# Editing a nanobody against an Actinomycetes NifU-like protein

The starting design was a 118-residue nanobody (VHH) modelled against a NifU-like protein from Actinomycetes. All structures and binding effects described here were computed, not observed in experiments.

Target sequence: MGSVAEELVAQFDTMVRRDGGAVRLVSEGPDRIEVAYRPGSAGPDCSDDVCVLPQNELATLMAETLGRRSPGTELVVTVAP

Starting nanobody: QVQLVETGGGLVQAGGSLRLSCATSGFFSRYYTMGWYRQAPGKERELVASISSGGSTNYADSVKGRFTISRDNAKNTISLEMNSLKPDDTAVYYCNIRLEFDDEPLNWGQGTQVTVSS

Modelled complex:
């Protein structure tokens, strides 16, 4: 079993890869997790910017999930071009 | 926090129809599994219908052929079209959303009452 950080990142990476995005674990500390998010792009099943998950929405979802699994751990999300 | 608002409940005679809607405040509902549940007095909350992020639907046996779940990702809504209603369908109806890899819903709605009289 991976760490809470590794599981969280893998799950969200799998989710966003459906739209060409990626999430990577950058660092993991005792009470802090840093991840990098590369947003996806509009694909053939999606005709506008609505289908690109904004960084603030990803951060909100990840922070809520992390708070249930590891209360008190800070999440930092950096957008990678 | 993703917020959920149910509408469309009410009183209807047996054999009638209702359409429930659940609006979400979030973006990109295509990542969510969304569902309708109901709870009658003295009974446990039960799944009525669900629709996955990929569009696959699932229905309780008691409602198959009568109820249809649908989603509109552009409006961030899900709907439950209820036809041929029976008194046994009387319940408070709730919507929820969850990420497919997560067993715990992100949130529940406050519920809307459906009452079917004979």
């Amino acid at each position: 079993m991976g760490s809470v950080a590794e599981e969280l990142v893998a799950q969200f990476d799998t989710m966003v890869r459906r739209d060409g995005g990626a999430v990577r674990l950058v660092s993991e500390g005792p009470d802090r997790i840093e991840v990098a998010y590369r947003p996806g792009s509009a694909g053939p099943d999606c005709s506008d910017d609505v289908c690109v998950l904004p960084q603030n929405e990803l951060a909100t979802l990840m922070a809520e999930t992390l708070g249930r699994r590891s209360p008190g751990t800070e999440l930092v999300v950096t957008v990678a071009p | 926090q993703v917020q959920l608002v149910e509408t469309g409940g009410g009183l209807v005679q047996a054999g009638g129809s209702l359409r429930l809607s659940c609006a979400t405040s979030g973006f990109f509902s295509r990542y969510y599994t969304m569902g309708w549940y109901r709870q009658a007095p003295g009974k446990e909350r039960e799944l009525v219908a669900s629709i996955s992020s990929g569009g696959s639907t699932n229905y309780a046996d008691s409602v198959k052929g009568r109820f249809t779940i649908s989603r509109d990702n552009a409006k961030n809504t899900i709907s439950l079209e209820m036809n041929s209603l029976k008194p046994d369908d009387t319940a408070v109806y709730y919507c929820n959303i969850r990420l497919e890899f997560d067993d715990e819903p992100l949130n529940w709605g406050q519920g809307t009452q459906v009452t079917v009289s004979s």

Numbering runs sequentially along each chain and follows no antibody scheme.

The nanobody sat on a mostly helical surface, held chiefly by CDR1 and CDR3. In CDR1, Phe28 lay against target Val50 and Leu53, and Arg30 formed a salt bridge with target Asp19. Tyr31 hydrogen-bonded to the same aspartate and covered target Met15 and Leu53. Ser53 in CDR2 hydrogen-bonded to target Arg18.

In CDR3, Leu99 met target Phe12, Phe101 rested on target Gln11, Phe12 and Met15, and Leu106 leaned on target Leu61. Asp102 formed a salt bridge with target Arg68. Each trial was compared with the parent sequence, the best design up to that point.

## Trial 1: Glu100→Asp

Glu100→Asp was predicted to leave binding essentially unchanged. Both acids only grazed target Arg18 from CDR3, so side-chain length seemed to matter little here. The edit was not kept.

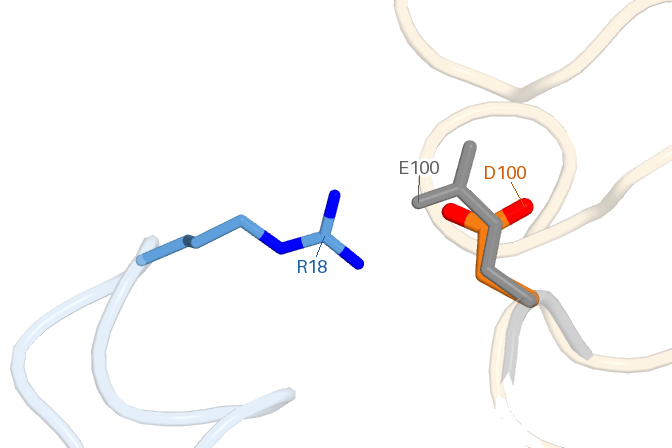
Glu100→Asp near target Arg18, with the old side chain in gray, the new one in orange and the target in blue. Only one of the repeated predictions is pictured each time, with dashes for its possible hydrogen bonds; some don't hold up in repeat predictions, and the text doesn't count them.

## Trial 2: Tyr31→Asn

Tyr31→Asn was predicted to weaken binding and was dropped. Asparagine hydrogen-bonded to target Arg18 and the backbone of target Met15, but lost target Asp19 and Leu53. The new bonds apparently could not replace tyrosine's reach and broad ring.

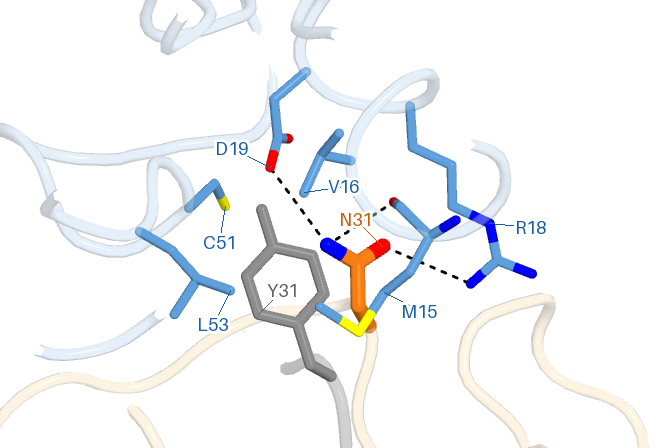
Tyr31→Asn among target Met15, Arg18, Asp19 and Leu53.

## Trial 3: Ser53→Lys/Leu99→Ile

Together, Ser53→Lys/Leu99→Ile were predicted to destabilize the complex. Lysine replaced the hydrogen bond to target Arg18 with a nearby like charge, while isoleucine contacted target Leu61 instead of Phe12. Repulsion or altered packing could have been responsible, and neither edit was kept.

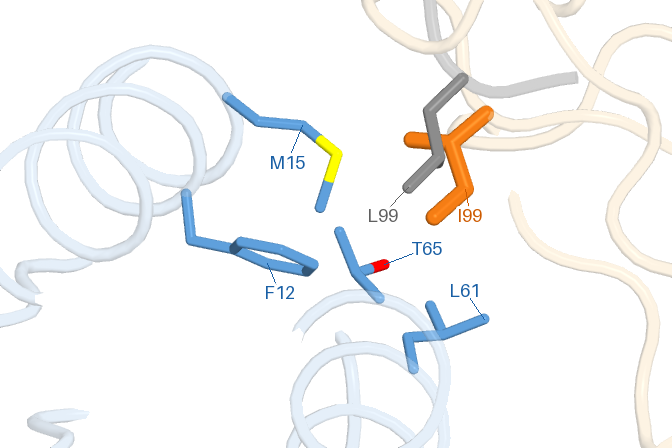
Leu99→Ile with target Phe12, Met15, Leu61 and Thr65.

## Trial 4: Tyr32→Val/Ser56→Thr

Tyr32→Val/Ser56→Thr was predicted to strengthen binding, and both edits entered the parent sequence. Tyr32 in CDR1 had only brushed target Leu61, and valine made no lasting contact, nor did either residue at CDR2 position 56. Elsewhere, the nanobody's Val2 gained a backbone hydrogen bond to target Glu64, and its Phe28 left target Leu53. The benefit may have been indirect and could not be assigned to either edit.

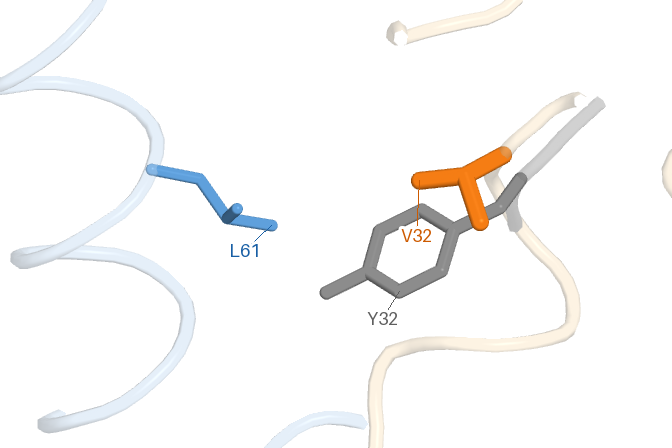
Tyr32→Val near target Leu61.

## Trial 5: Phe28→Arg/Asp102→Gly

A large destabilization of the complex was predicted for Phe28→Arg/Asp102→Gly, which was discarded. In the parent sequence, Phe28 now rested on target Leu61, and Asp102 paired with target Arg68 and Arg69. The variant could not be placed reliably, so the loss of those interactions was only a plausible explanation.

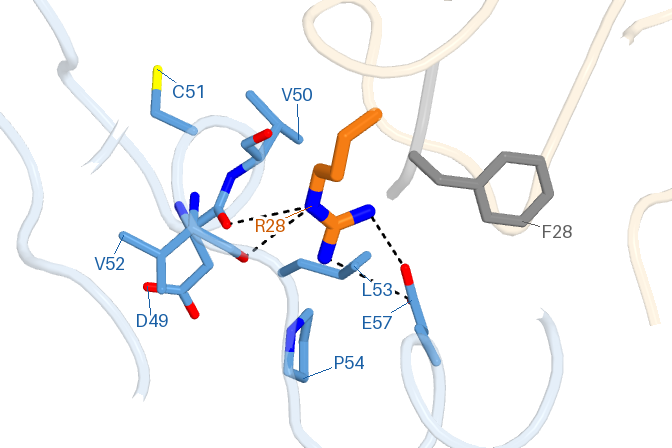
Phe28→Arg with target Val50, Leu53, Pro54 and Glu57.

## Trial 6: Phe27→His

Phe27→His was predicted to stabilize the complex and was carried forward. At this CDR1 position, phenylalanine had skimmed target Leu53, Pro54 and Glu57. Histidine settled against target Val50, Pro54 and Glu57, with hydrogen bonds to that glutamate and to the valine's backbone. Its ring nitrogens probably suited this partly polar patch, offering bonds that a phenyl ring cannot. The nanobody's Pro105 also gained a backbone hydrogen bond to target Arg68.

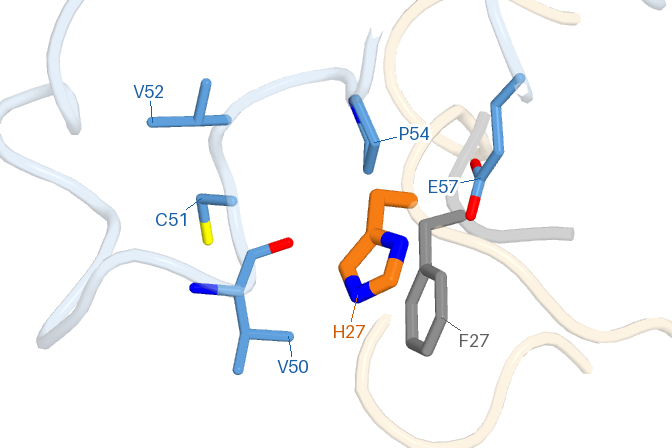
Phe27→His beside target Val50, Pro54 and Glu57.

## Trial 7: Phe28→Glu/Asp102→Ala

Phe28→Glu/Asp102→Ala was predicted to weaken binding greatly and was set aside. Glutamate gave up the packing against target Leu61 and brought a negative charge close to target Glu57. Alanine lost the salt bridges to target Arg68 and Arg69. Both edits looked costly, but their shares could not be separated.

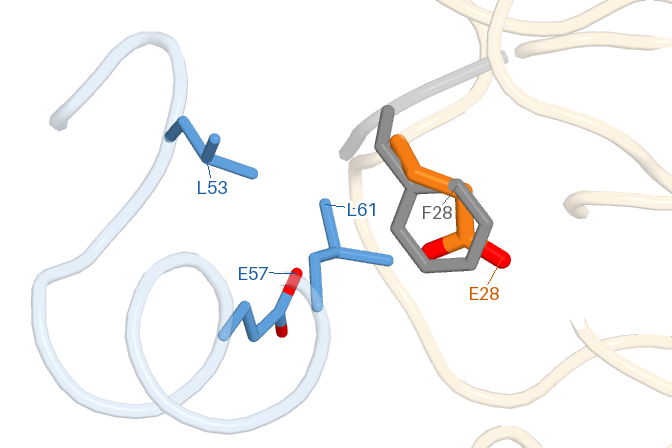
Phe28→Glu with target Leu53, Glu57 and Leu61.

## Trial 8: Asp102→Val

With Asp102→Val, binding was predicted to weaken, and the parent sequence stood. Valine made only glancing contact with target Thr65, Arg68 and Arg69, where aspartate had formed salt bridges with the arginines. This single edit suggested that the basic patch favored a negative partner.

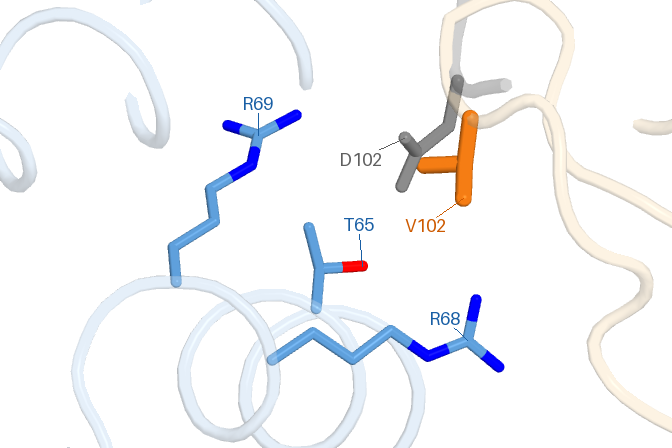
Asp102→Val near target Thr65, Arg68 and Arg69.

## Trial 9: His27→Phe/Arg98→Trp

His27→Phe/Arg98→Trp was predicted to destabilize the complex severely and was not adopted. Phenylalanine still touched target Val50 and Pro54 but lacked histidine's hydrogen bonds, in line with trial 6. CDR3 position 98 had no persistent target contact before or after, although an indirect cost from the bulky tryptophan remained possible.

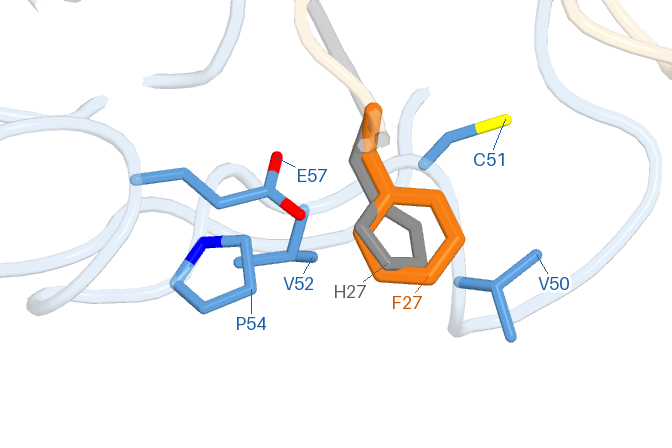
His27→Phe beside target Val50, Pro54 and Glu57.

## Trial 10: Tyr31→Met/Phe101→Met

For Tyr31→Met/Phe101→Met, the prediction was sharply weakened binding, and both edits were dropped. Met31 preserved packing with target Met15 and Leu53 but lost the bond to target Asp19. Met101 retained target Gln11 while losing target Phe12 and Met15. Nearby, Asp102 exchanged its salt bridge with target Arg68 for a hydrogen bond to target Gln11. Flexible chains seemed poor substitutes for this pair of rings.

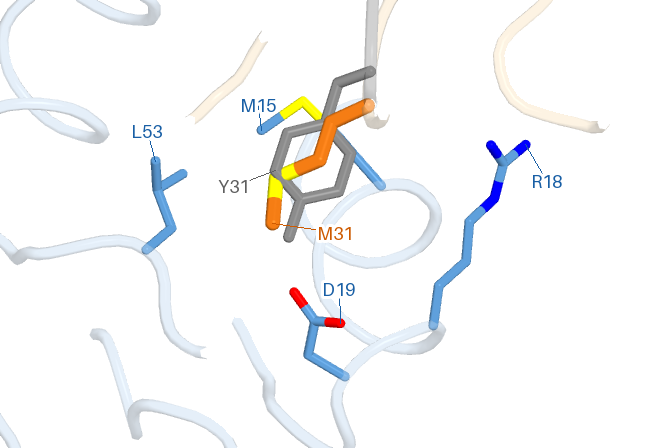
Tyr31→Met with target Met15, Arg18, Asp19 and Leu53.

## Trial 11: Arg30→Phe/Phe101→Val

Arg30→Phe/Phe101→Val was predicted to destabilize the complex greatly and was rejected. Arg30 had paired with target Asp19 and hydrogen-bonded to the backbone of target Cys51, neither of which a phenyl ring can do. Valine offered less surface than Phe101 for target Phe12 and Met15. No dependable arrangement emerged for the variant, leaving these explanations tentative.

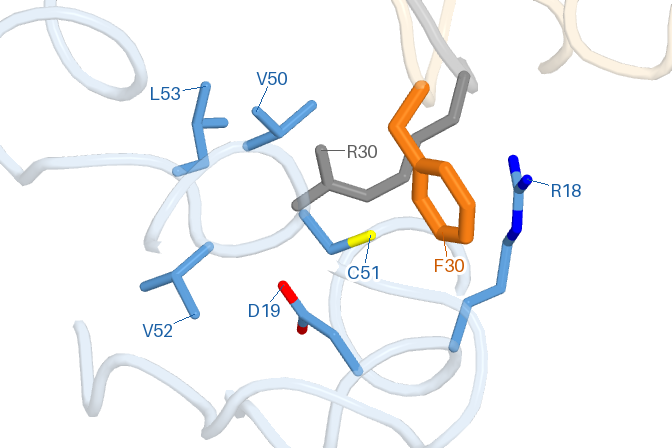
Arg30→Phe with target Arg18, Asp19 and Cys51.

## Trial 12: Tyr31→Leu/Phe101→Ser

Binding was predicted to weaken substantially with Tyr31→Leu/Phe101→Ser, so neither edit was retained. Leucine lay against target Met15, Arg18 and Leu53 without bonding to target Asp19. Serine hydrogen-bonded to target Gln11 but surrendered the ring's hydrophobic contacts, and Asp102 again lost its salt bridge with target Arg68. As in trial 10, new polar contacts apparently did not compensate.

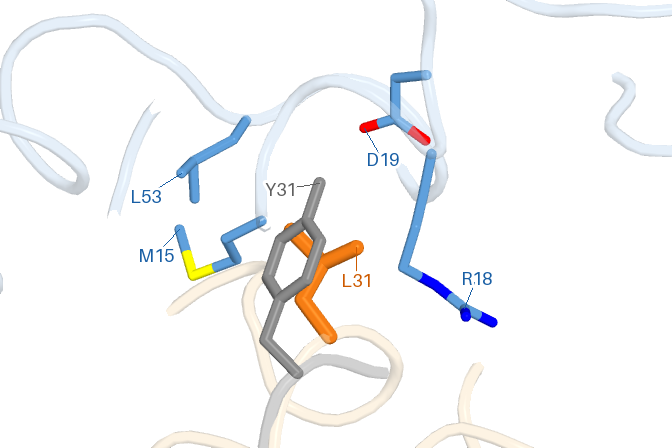
Tyr31→Leu among target Met15, Arg18, Asp19 and Leu53.

## Trial 13: Asp103→Gly

Asp103→Gly left the predicted stability of the complex about the same. Neither residue engaged the target steadily from this CDR3 position, consistent with a neutral result. The parent sequence kept its aspartate.

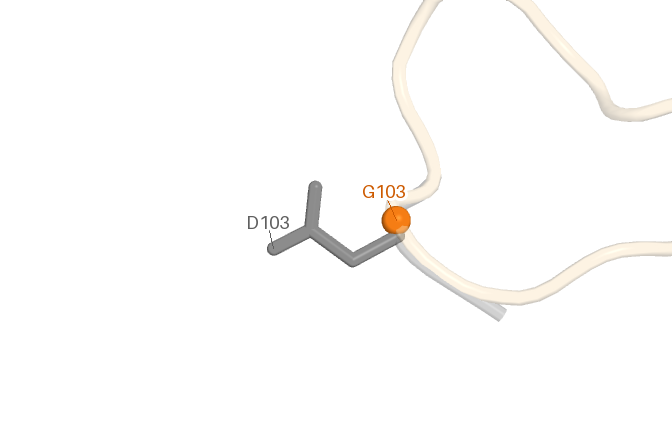
Asp103→Gly, with no target residue near enough to draw.

## Trial 14: Phe28→Leu

Phe28→Leu was predicted to weaken binding and was not kept. Leucine still reached target Leu61, but the nanobody's Pro105 lost its backbone hydrogen bond to target Arg68. Hydrophobicity alone seemed insufficient, and the ring's size or shape may have helped seat the loops.

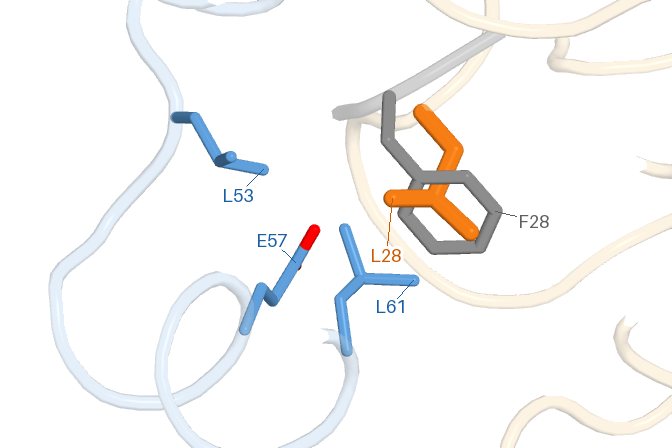
Phe28→Leu near target Leu53, Glu57 and Leu61.

## Trial 15: Tyr31→Met/Leu106→Lys

Tyr31→Met/Leu106→Lys was predicted to destabilize the complex heavily and was discarded. The edits removed the hydroxyl that bonded to target Asp19 and put a charge where leucine had met target Leu61. Either could have hurt, but the variant's placement was too uncertain to reveal its contacts.

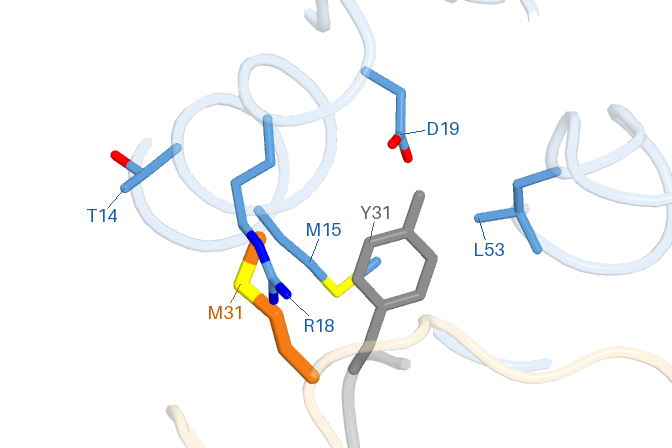
Tyr31→Met, laid onto the earlier design's pose, with target Met15, Asp19 and Leu53.

## Trial 16: Ser29→Phe

Ser29→Phe was predicted to strengthen binding and joined the parent sequence. Neither side chain at this CDR1 position made sustained contact with the target, so the contacts did not explain the gain.

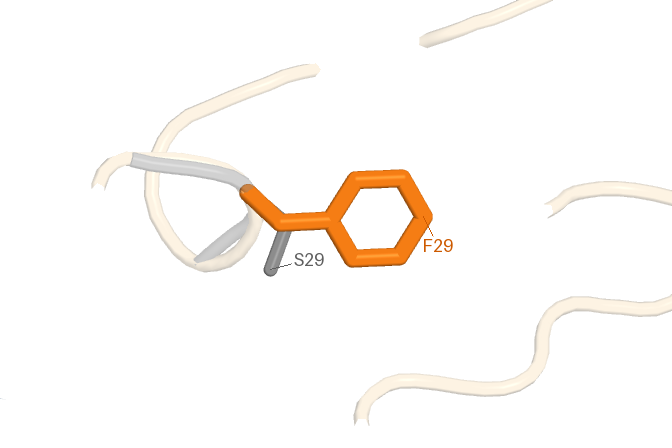
Ser29→Phe, with no target residue within drawing range.

## Trial 17: Tyr31→Val

Tyr31→Val was predicted to weaken binding greatly and was dropped. Valine stayed against target Met15 but lost the hydrogen bond to target Asp19. New packing and a backbone hydrogen bond between the nanobody's Phe28 and target Glu57 apparently failed to offset the loss of tyrosine.

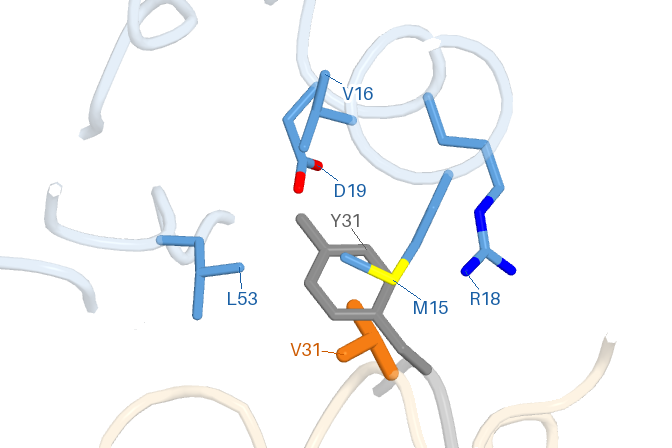
Tyr31→Val with target Met15, Arg18, Asp19 and Leu53.

## The best design

The best design carried Phe27→His/Ser29→Phe/Tyr32→Val/Ser56→Thr. It was predicted to bind far more strongly than the starting nanobody, and its interface was modelled with confidence.

Final nanobody: QVQLVETGGGLVQAGGSLRLSCATSGHFFRYVTMGWYRQAPGKERELVASISSGGTTNYADSVKGRFTISRDNAKNTISLEMNSLKPDDTAVYYCNIRLEFDDEPLNWGQGTQVTVSS

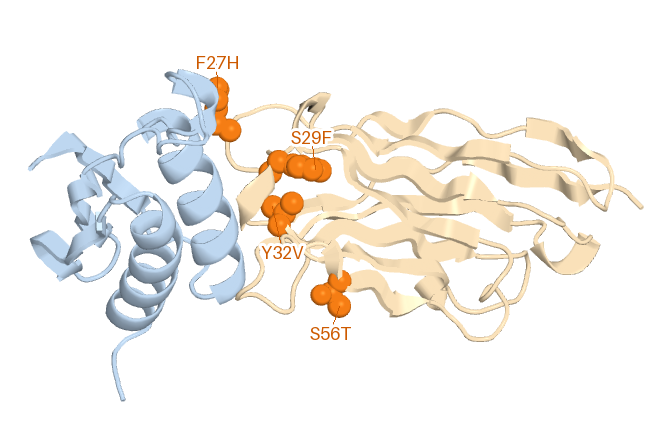
The whole final complex, with the target pale blue, the nanobody pale orange and side chains that differ from the start as orange spheres.

## What this target wanted from a binder

In CDR1, the predictions favored a hydrogen-bonding ring, His27, beside target Val50 and Glu57, and an aromatic Phe28 over target Leu61. They also favored Tyr31, which covered target Met15 while bonding to target Asp19, a bond that no reliably placed substitute preserved. The positive Arg30 complemented the same aspartate, although it was never edited alone.

In CDR3, they favored an acid at position 102, facing target Arg68 and Arg69. Hydrophobic Leu99, Phe101 and Leu106 together covered target Phe12, Met15 and Leu61, though the evidence for each came from paired edits. Phe29 and the Val32/Thr56 pair were favored without steady target contact, so positions beside the interface also counted.

The predictions disfavored replacing the rings at positions 28 and 31 or removing the charge at 102. They also went against designs that lost the ring at 101, put a charge at 106, or set like charges beside target Arg18 or Glu57.